# Substitutions in a minibinder against a DUF370 domain-containing protein

The target is a DUF370 domain-containing protein from a Bacillota bacterium.

Target sequence: MFVYLGKDTVIRASSIIAIINWEAVEGSENNHLFLKKAQTKELVRDIAGGKPHSMVITPNAVYLSSVSSTTLKKRAENPHYQAWDT

Starting minibinder: QKLEEEDLDIINIINLYPEARKKGKKPKDIAKILAKIYGDPDPGIYFNEEAADQLDKFEKFIKAVLN

Modelled complex:
Amino acid sequence: MFVYLGKDTVIRASSIIAIINWEAVEGSENNHLFLKKAQTKELVRDIAGGKPHSMVITPNAVYLSSVSSTTLKKRAENPHYQAWDT
Amino acid sequence: QKLEEEDLDIINIINLYPEARKKGKKPKDIAKILAKIYGDPDPGIYFNEEAADQLDKFEKFIKAVLN
Repeated sequence: MFVYLGKDTVIRASSIIAIINWEAVEGSENNHLFLKKAQTKELVRDIAGGKPHSMVITPNAVYLSSVSSTTLKKRAENPHYQAWDT
Repeated sequence: QKLEEEDLDIINIINLYPEARKKGKKPKDIAKILAKIYGDPDPGIYFNEEAADQLDKFEKFIKAVLN
């Protein structure tokens, strides 16, 4: 089962640990620090094109996506979600 | 018990996992607890209950990032 993160990027639904609203990333110093440290270690895949709406945590990478956190949650809960299946 | 519902940061999740494991909870049960607390990604954090098998890898990843 796969979840589309945008920009031709698809990951396994089971690889998604957490999805963080971008406003929660900006609104929490701890989330911002975590992102900055992950960027320094080259563990961030920025696929948001400068307009991130969510941060997706997996066991080996951090994805910045232009897809909203609410939409990604729906896709993760139902990989057959109609927006990309039909 | 109320776990940090007002604190919308990833650091709280990695602190909560070791505490629950210390109390003898299994990864599957911990994932259910976390998903109950972090269930709404608007405005906060969604934790994926189906990620129970990945929690040890998650902890290692977060610690490596924060090192």

All structures and binding outcomes here are computed predictions, and none has been measured.

## Q54N and F61I

Q: In binder helix 3, Gln54 touches target Ile17 and Pro59, while Phe61 lies against target Leu43 and Pro59 through Val62. How does Q54N with F61I compare with the starting design?

A: It is predicted to do far worse. No reliable bound arrangement emerges, so the new contacts are unknown. Shortening both side chains may leave this patch poorly covered.

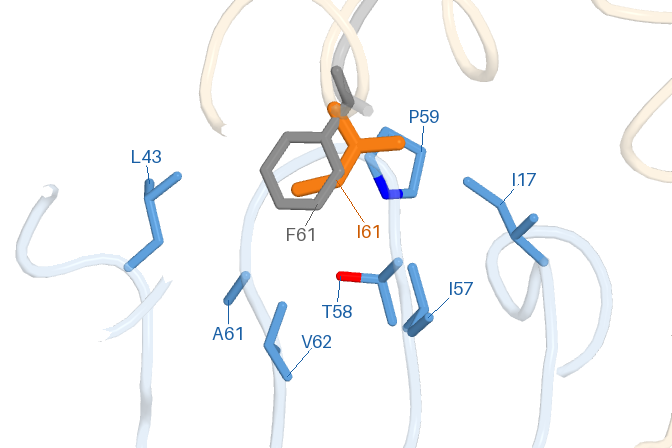
F61I, with the old side chain gray, the new one orange, and target residues including Leu43, Pro59 and Val62 blue. Each close-up shows one of several predicted models, with close polar atoms joined by dashes; the text follows the consensus of the predictions, so the two can differ.

## N48L and F58M

Q: Binder loop residue Asn48 hydrogen-bonds to the target backbone at Ala13 and Ile16, and Phe58 in helix 3 meets target Ile17 and Ile57. What do N48L and F58M do to affinity?

A: They lower predicted affinity. Leu48 touches target Ile16 and Ala76 but cannot form side-chain hydrogen bonds, and Met58 misses target Ile57. Either loss could matter.

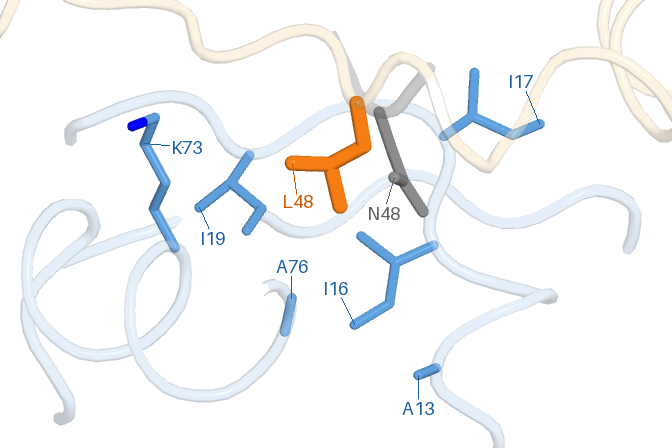
N48L beside target Ala13, Ile16, Ile17 and Ala76.

## D9T and F58V

Q: Binder loop residue Asp9 hydrogen-bonds to target Asn30, and Phe58 spans target Ile17 and Ile57. Do D9T and F58V leave binding better or worse?

A: Far worse, in the model. Thr9 touches target Asn30 and Asn31 without that hydrogen bond, and Val58 reaches only target Ile17. The mutant probably suffers from losing polar and hydrophobic contact together.

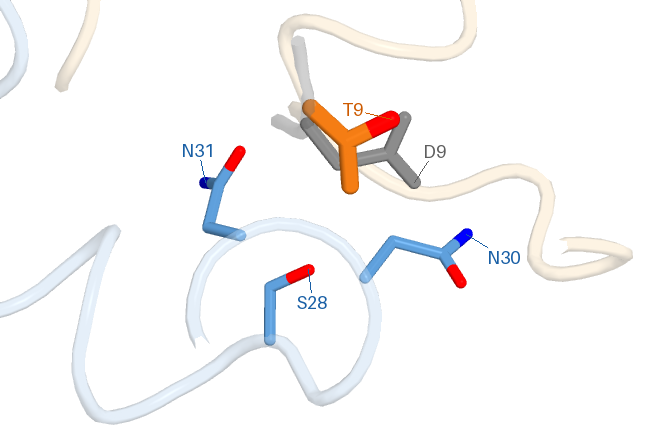
D9T near target Ser28, Asn30 and Asn31.

## F61A and V65I

Q: Binder Phe61 covers the target patch around Pro59, while Val65, a helical turn along, meets target Phe34, Lys37 and Ala38. What's the verdict on F61A with V65I?

A: Strongly unfavourable, with much weaker predicted binding. The complex is too uncertain to read contacts from. Losing the aromatic ring is a plausible cause, though the substitutions are not separated.

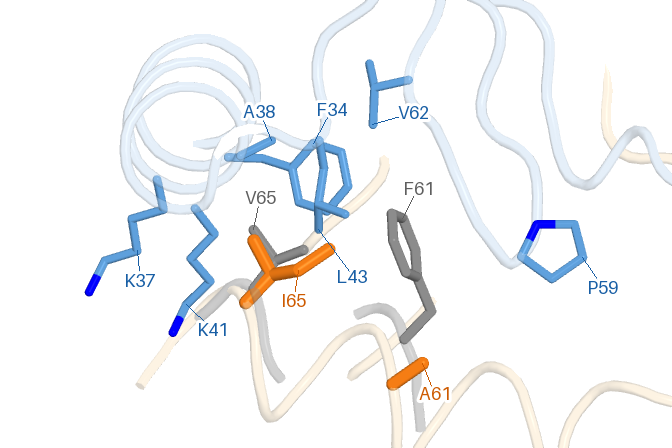
V65I and F61A with target Phe34, Lys37, Leu43 and Pro59.

## L8I and A51L

Q: In the binder's loops, Leu8 hydrogen-bonds through its backbone to target Asn31, and Ala51 rests on target Ile17. Does L8I with A51L favour binding or disfavour it?

A: It is predicted to disfavour it heavily. Ile8 keeps the backbone bond, but Leu51 meets target Ser14 instead of Ile17, and binder Pro41 loses its hydrogen bonds. Extra bulk at position 51 may shift how the binder sits.

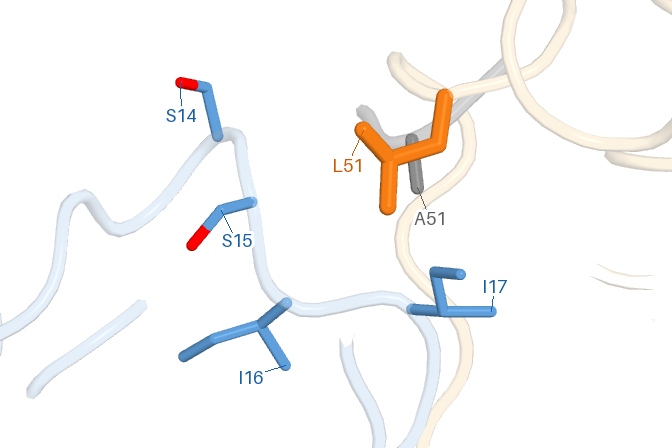
A51L alongside target Ser14 through Ile17.

## L8Y and V65I

Q: Binder Leu8 has its backbone bond to target Asn31, and Val65 faces Phe34, Lys37 and Ala38 on a target helix. How does L8Y with V65I compare with the starting design, still the current lead?

A: It is predicted to outperform it, and both substitutions carry forward. Tyr8 retains the bond, Ile65 additionally reaches target Leu43, and binder Leu55 now meets target Ile17. Isoleucine's extra carbon may fill hydrophobic space, although tyrosine could contribute too.

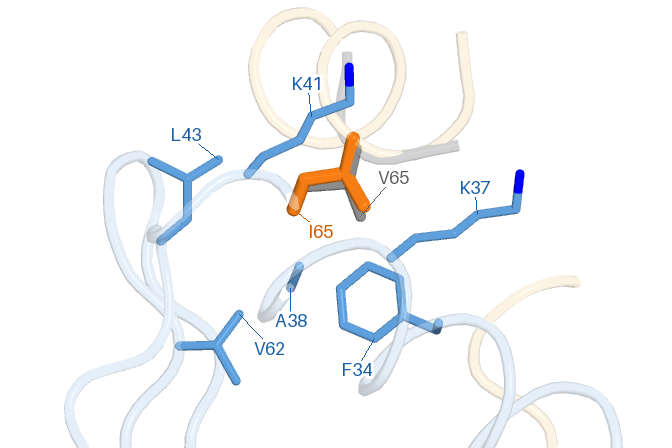
V65I among target Phe34, Lys37, Ala38 and Leu43.

## P41R and D42E

Q: Binder loop residue Pro41 lies against target Ser69 and Lys73, with backbone hydrogen bonds to target Asn21 and Ser69. Its neighbour Asp42 grazes target Asn21 and Thr70. What do P41R and D42E do to affinity?

A: Predicted affinity falls sharply. Neither new residue holds a lasting contact, and binder Gly39 loses its bond to target Lys73. Proline's rigid ring may be what presents this loop to the target.

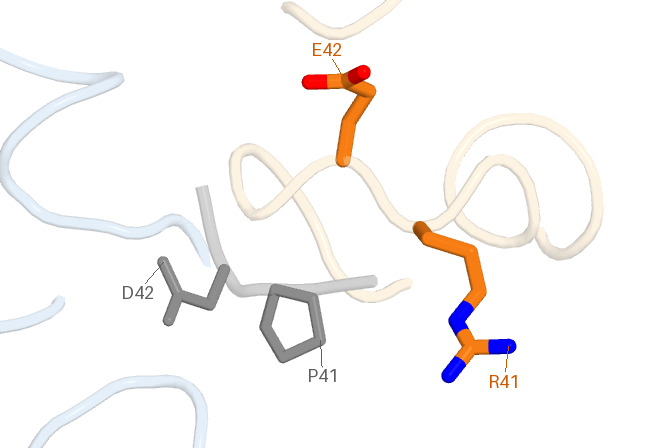
P41R and D42E, with the old binder laid onto the new pose and no target residue close enough to draw.

## E5K and Y46W

Q: Binder loop residue Glu5 has no regular partner on the target. Tyr46, in the binder's strand, pairs backbones with target Ile19 and touches target Ile19 and Lys73. Is binding better or worse with E5K and Y46W?

A: Better, by prediction, and this mutant becomes the current lead. Trp46 keeps those contacts and extends to target Ala76 and Glu77, so its larger ring plausibly covers that helix more fully. Lys5 stays off the interface, but a charge effect cannot be excluded.

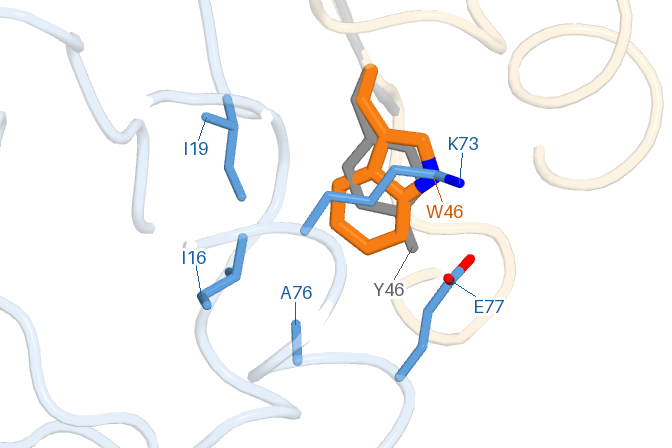
Y46W with target Ile19, Lys73, Ala76 and Glu77.

## I62V and A64E

Q: In binder helix 3, Ile62 contacts target Phe34, and the Ala64 backbone hydrogen-bonds to target Lys41. What's the verdict on I62V with A64E?

A: Favourable: modelled binding improves, and both substitutions join the current lead. Val62 only brushes target Phe34, which binder Ile14 now meets and Leu66 leaves. Glu64 leans on target Leu43 with no salt bridge seen, while binder Lys57 and Phe61 pick up target Pro59 and Thr58, respectively. The gain may come from the helices settling differently.

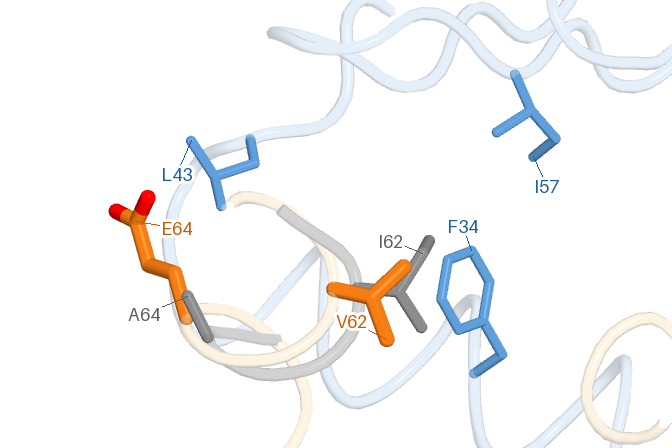
I62V and A64E near target Phe34, Leu43 and Ile57.

## D9S and I10V

Q: Binder Asp9 hydrogen-bonds to target Asn30, and Ile10 in helix 1 nestles among target Ile20, Asn31 and Phe34. Do D9S and I10V favour binding or disfavour it?

A: They disfavour it in the model. Ser9 touches target Asn30 without the hydrogen bond. Val10 keeps target Phe34 and its backbone bond to Asn31, but trades target Ile20 for Ile57. The shorter side chains probably fit less snugly.

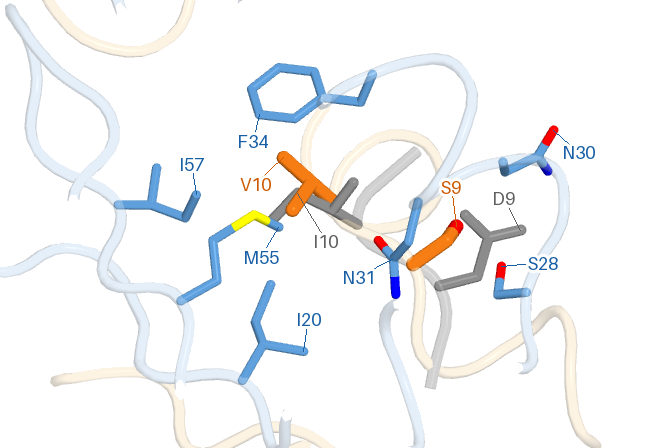
I10V and D9S with target Ile20, Asn30, Asn31, Phe34 and Ile57.

## I45M and F47V

Q: Along the binder's strand, Ile45 touches target Ile20 and Phe47 touches target Ile17. How does I45M with F47V compare with the current lead?

A: It is expected to underperform it. Met45 keeps target Ile20 and adds Ala18, but Val47 only skims target Ile17 and Ala18. Valine seems too short to replace the ring, and methionine's flexibility may also carry a cost.

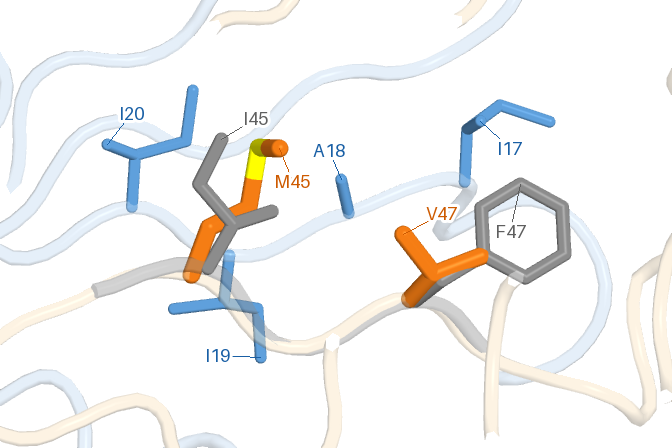
I45M and F47V along target Ile17 through Ile20.

## D29E and D42E

Q: Asp29 in binder helix 2 makes no lasting target contact, and loop residue Asp42 lightly touches target Asn21, Ser69 and Thr70. What do D29E and D42E do to affinity?

A: They lower computed affinity. Glu29 remains unengaged, and Glu42 grazes target Asn21 and Thr70. Binder Leu55 and Lys57 lose their target contacts, but nothing at the substituted sites clearly explains the decline.

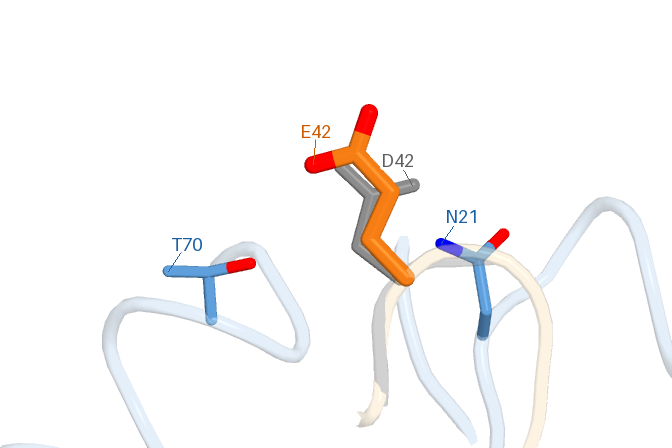
D42E near target Asn21 and Thr70.

## I10V and F61I

Q: Binder Ile10 sits among target Ile20, Asn31 and Phe34, and Phe61 covers target Leu43 and Thr58 through Val62. Do I10V and F61I leave binding better or worse?

A: Much worse, the prediction says. Ile61 reaches only target Pro59, and Val10 loses target Ile20. Isoleucine is still hydrophobic, which suggests that position 61 also needs the breadth of a ring.

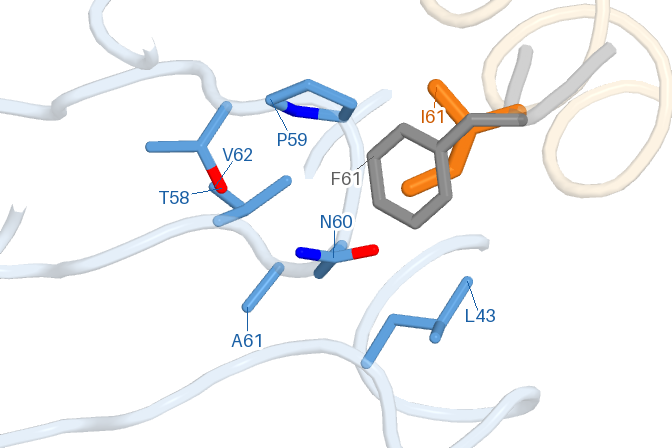
F61I against target Leu43 and Thr58 through Val62.

## F58V and F61T

Q: In binder helix 3, Phe58 meets target Ile17 and Ile57, beside Phe61 on the patch around target Pro59. What's the verdict on F58V with F61T?

A: Very unfavourable, with far weaker predicted binding. Val58 retains only target Ile17 and Thr61 only target Pro59. These small, branched side chains probably leave gaps where the rings sit in the current lead.

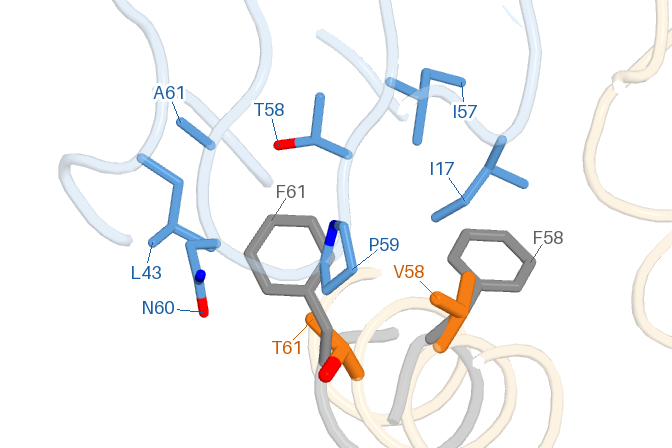
F61T and F58V with target Ile17, Leu43, Ile57 and Pro59.

## P41T and A51I

Q: Binder Pro41 engages target Asn21, Ser69 and Lys73, while Ala51 touches target Ile17. Does P41T with A51I favour binding or disfavour it?

A: It strongly disfavours modelled binding. Thr41 has no stable hold on the target, again suggesting that proline shapes the loop. Ile51 still meets target Ile17, but binder Leu55 no longer does, possibly through crowding.

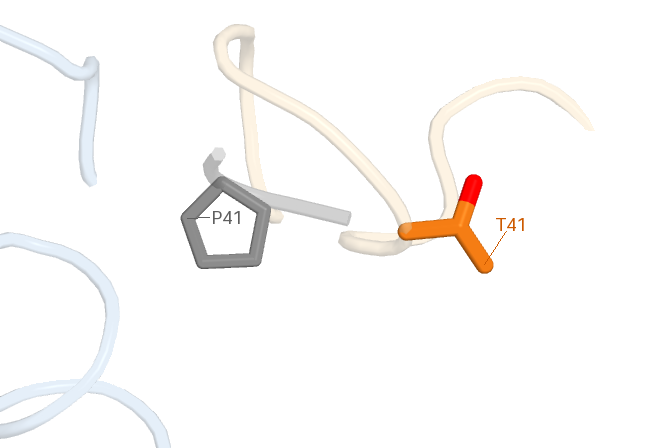
P41T, with the old binder overlaid on the new pose and no target residue within drawing range.

## P41D and F47A

Q: Binder Pro41 has backbone bonds to target Asn21 and Ser69, and Phe47 rests against target Ile17. How does P41D with F47A compare with the current lead?

A: It is predicted to fall far short. Asp41 disengages, and Ala47 scarcely reaches target Ile17 and Ala18. A new salt bridge between binder Asp40 and target Lys73 apparently cannot make up for those losses.

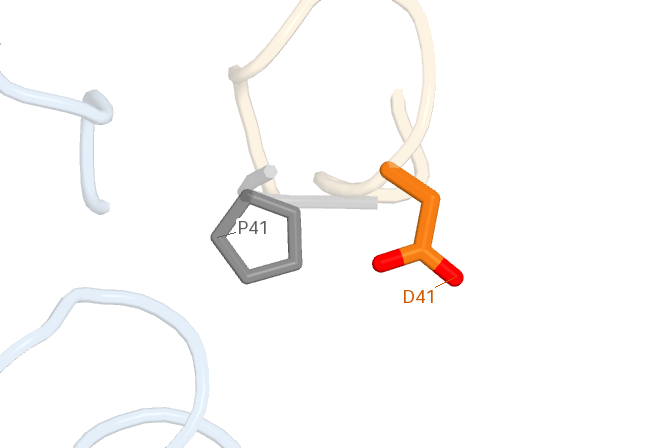
P41D, with the old binder superimposed on the new pose and no target residue near enough to show.

## K2E and K57I

Q: Binder loop residue Lys2 has no persistent target contact, and Lys57 in helix 3 touches target Pro59. What do K2E and K57I do to affinity?

A: They greatly lower predicted affinity. The binder's new Ile57 still meets target Pro59, though binder Ile14 and Leu55 lose their target contacts. The contacts do not readily explain so large a drop. Both substitutions make the binder more negative, which might play a part.

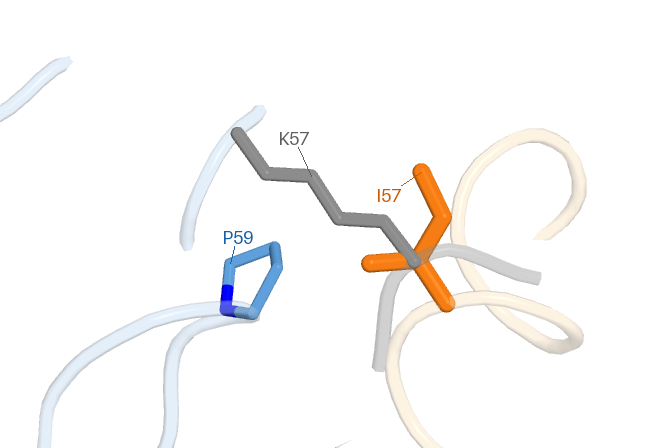
K57I beside target Pro59.

## P41V and F61Y

Q: Binder Pro41 contacts target Asn21, Ser69 and Lys73, and Phe61 spreads over target Leu43 and Thr58 through Val62. Is binding better or worse with P41V and F61Y?

A: Far worse, as computed. Val41 loses hold of the target, and Tyr61 keeps only target Leu43. The patch may not accommodate tyrosine's hydroxyl, although the loop change alone could account for the outcome.

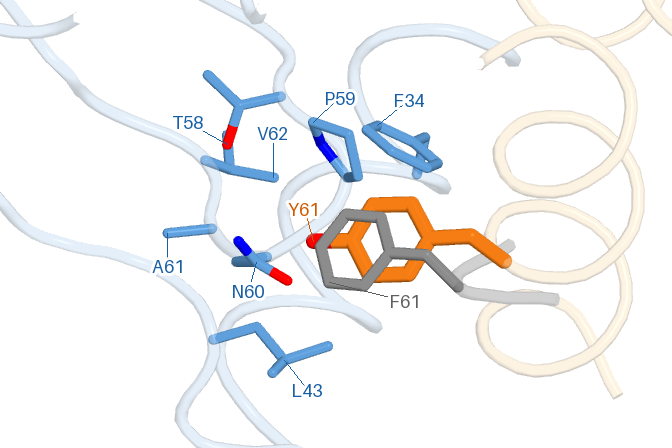
F61Y with target Phe34, Leu43 and Thr58 through Val62.

## I10V and F47V

Q: Binder Ile10 touches target Ile20, Asn31 and Phe34, and Phe47 touches target Ile17. What's the verdict on I10V with F47V?

A: Strongly unfavourable, with much weaker binding expected. Val10 retains target Ile20, Phe34 and the backbone bond to Asn31, while Val47 merely brushes target Ile17 and Ala18. Trimming hydrophobic bulk at both sites may add up, though the contact changes look modest for such a drop.

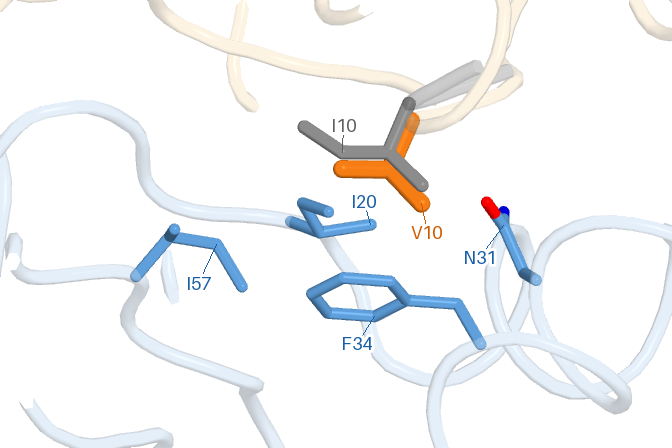
I10V among target Ile20, Asn31, Phe34 and Ile57.

## The resulting design

The best design overall carries E5K, L8Y, Y46W, I62V, A64E and V65I. It is predicted to bind far better than the starting design, and its interface is modelled with confidence.

Final sequence: QKLEKEDYDIINIINLYPEARKKGKKPKDIAKILAKIYGDPDPGIWFNEEAADQLDKFEKFVKEILN

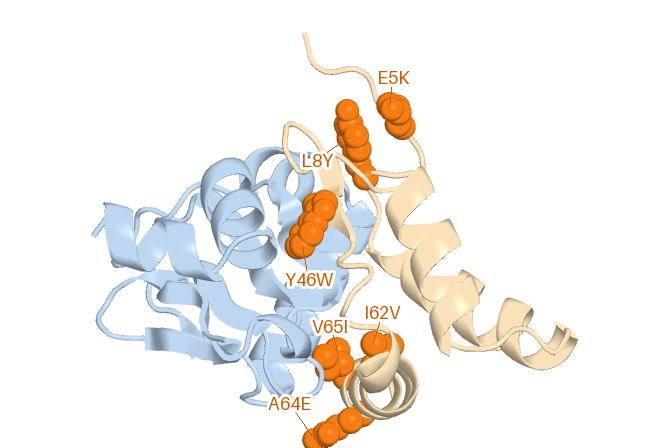
The whole final complex, with the target pale blue, the binder pale orange and side chains that differ from the start as orange spheres.

## What this target wants from a binder

Every mutant changes two residues, so preferences at single positions are inferences. The predictions favour a binder strand whose backbone pairs with target Ile17, Ile19 and Asn21. Large aromatic side chains suit that strand, with Trp46 reaching the target helix from Lys73 to Glu77 and Phe47 covering target Ile17. In the flanking loops, they favour rigid Pro41, a hydrogen-bonding Asn48 and a small Ala51.

On helix 3, the predictions favour Phe58 against target Ile17 and Ile57, Phe61 across target Leu43 and the Pro59 loop, and Ile65 between target Phe34 and Leu43, accompanied by Val62 and Glu64. At the start of helix 1, they favour Asp9 hydrogen-bonding to target Asn30 and Ile10 against target Ile20 and Phe34.

The changes to avoid, according to these models, are replacing binder Pro41, enlarging Ala51, shortening Ile10 and giving up phenylalanine at 47, 58 or 61. Even conservative substitutions, such as tyrosine at 61 or glutamate at 42, appear only in mutants with weaker predicted binding.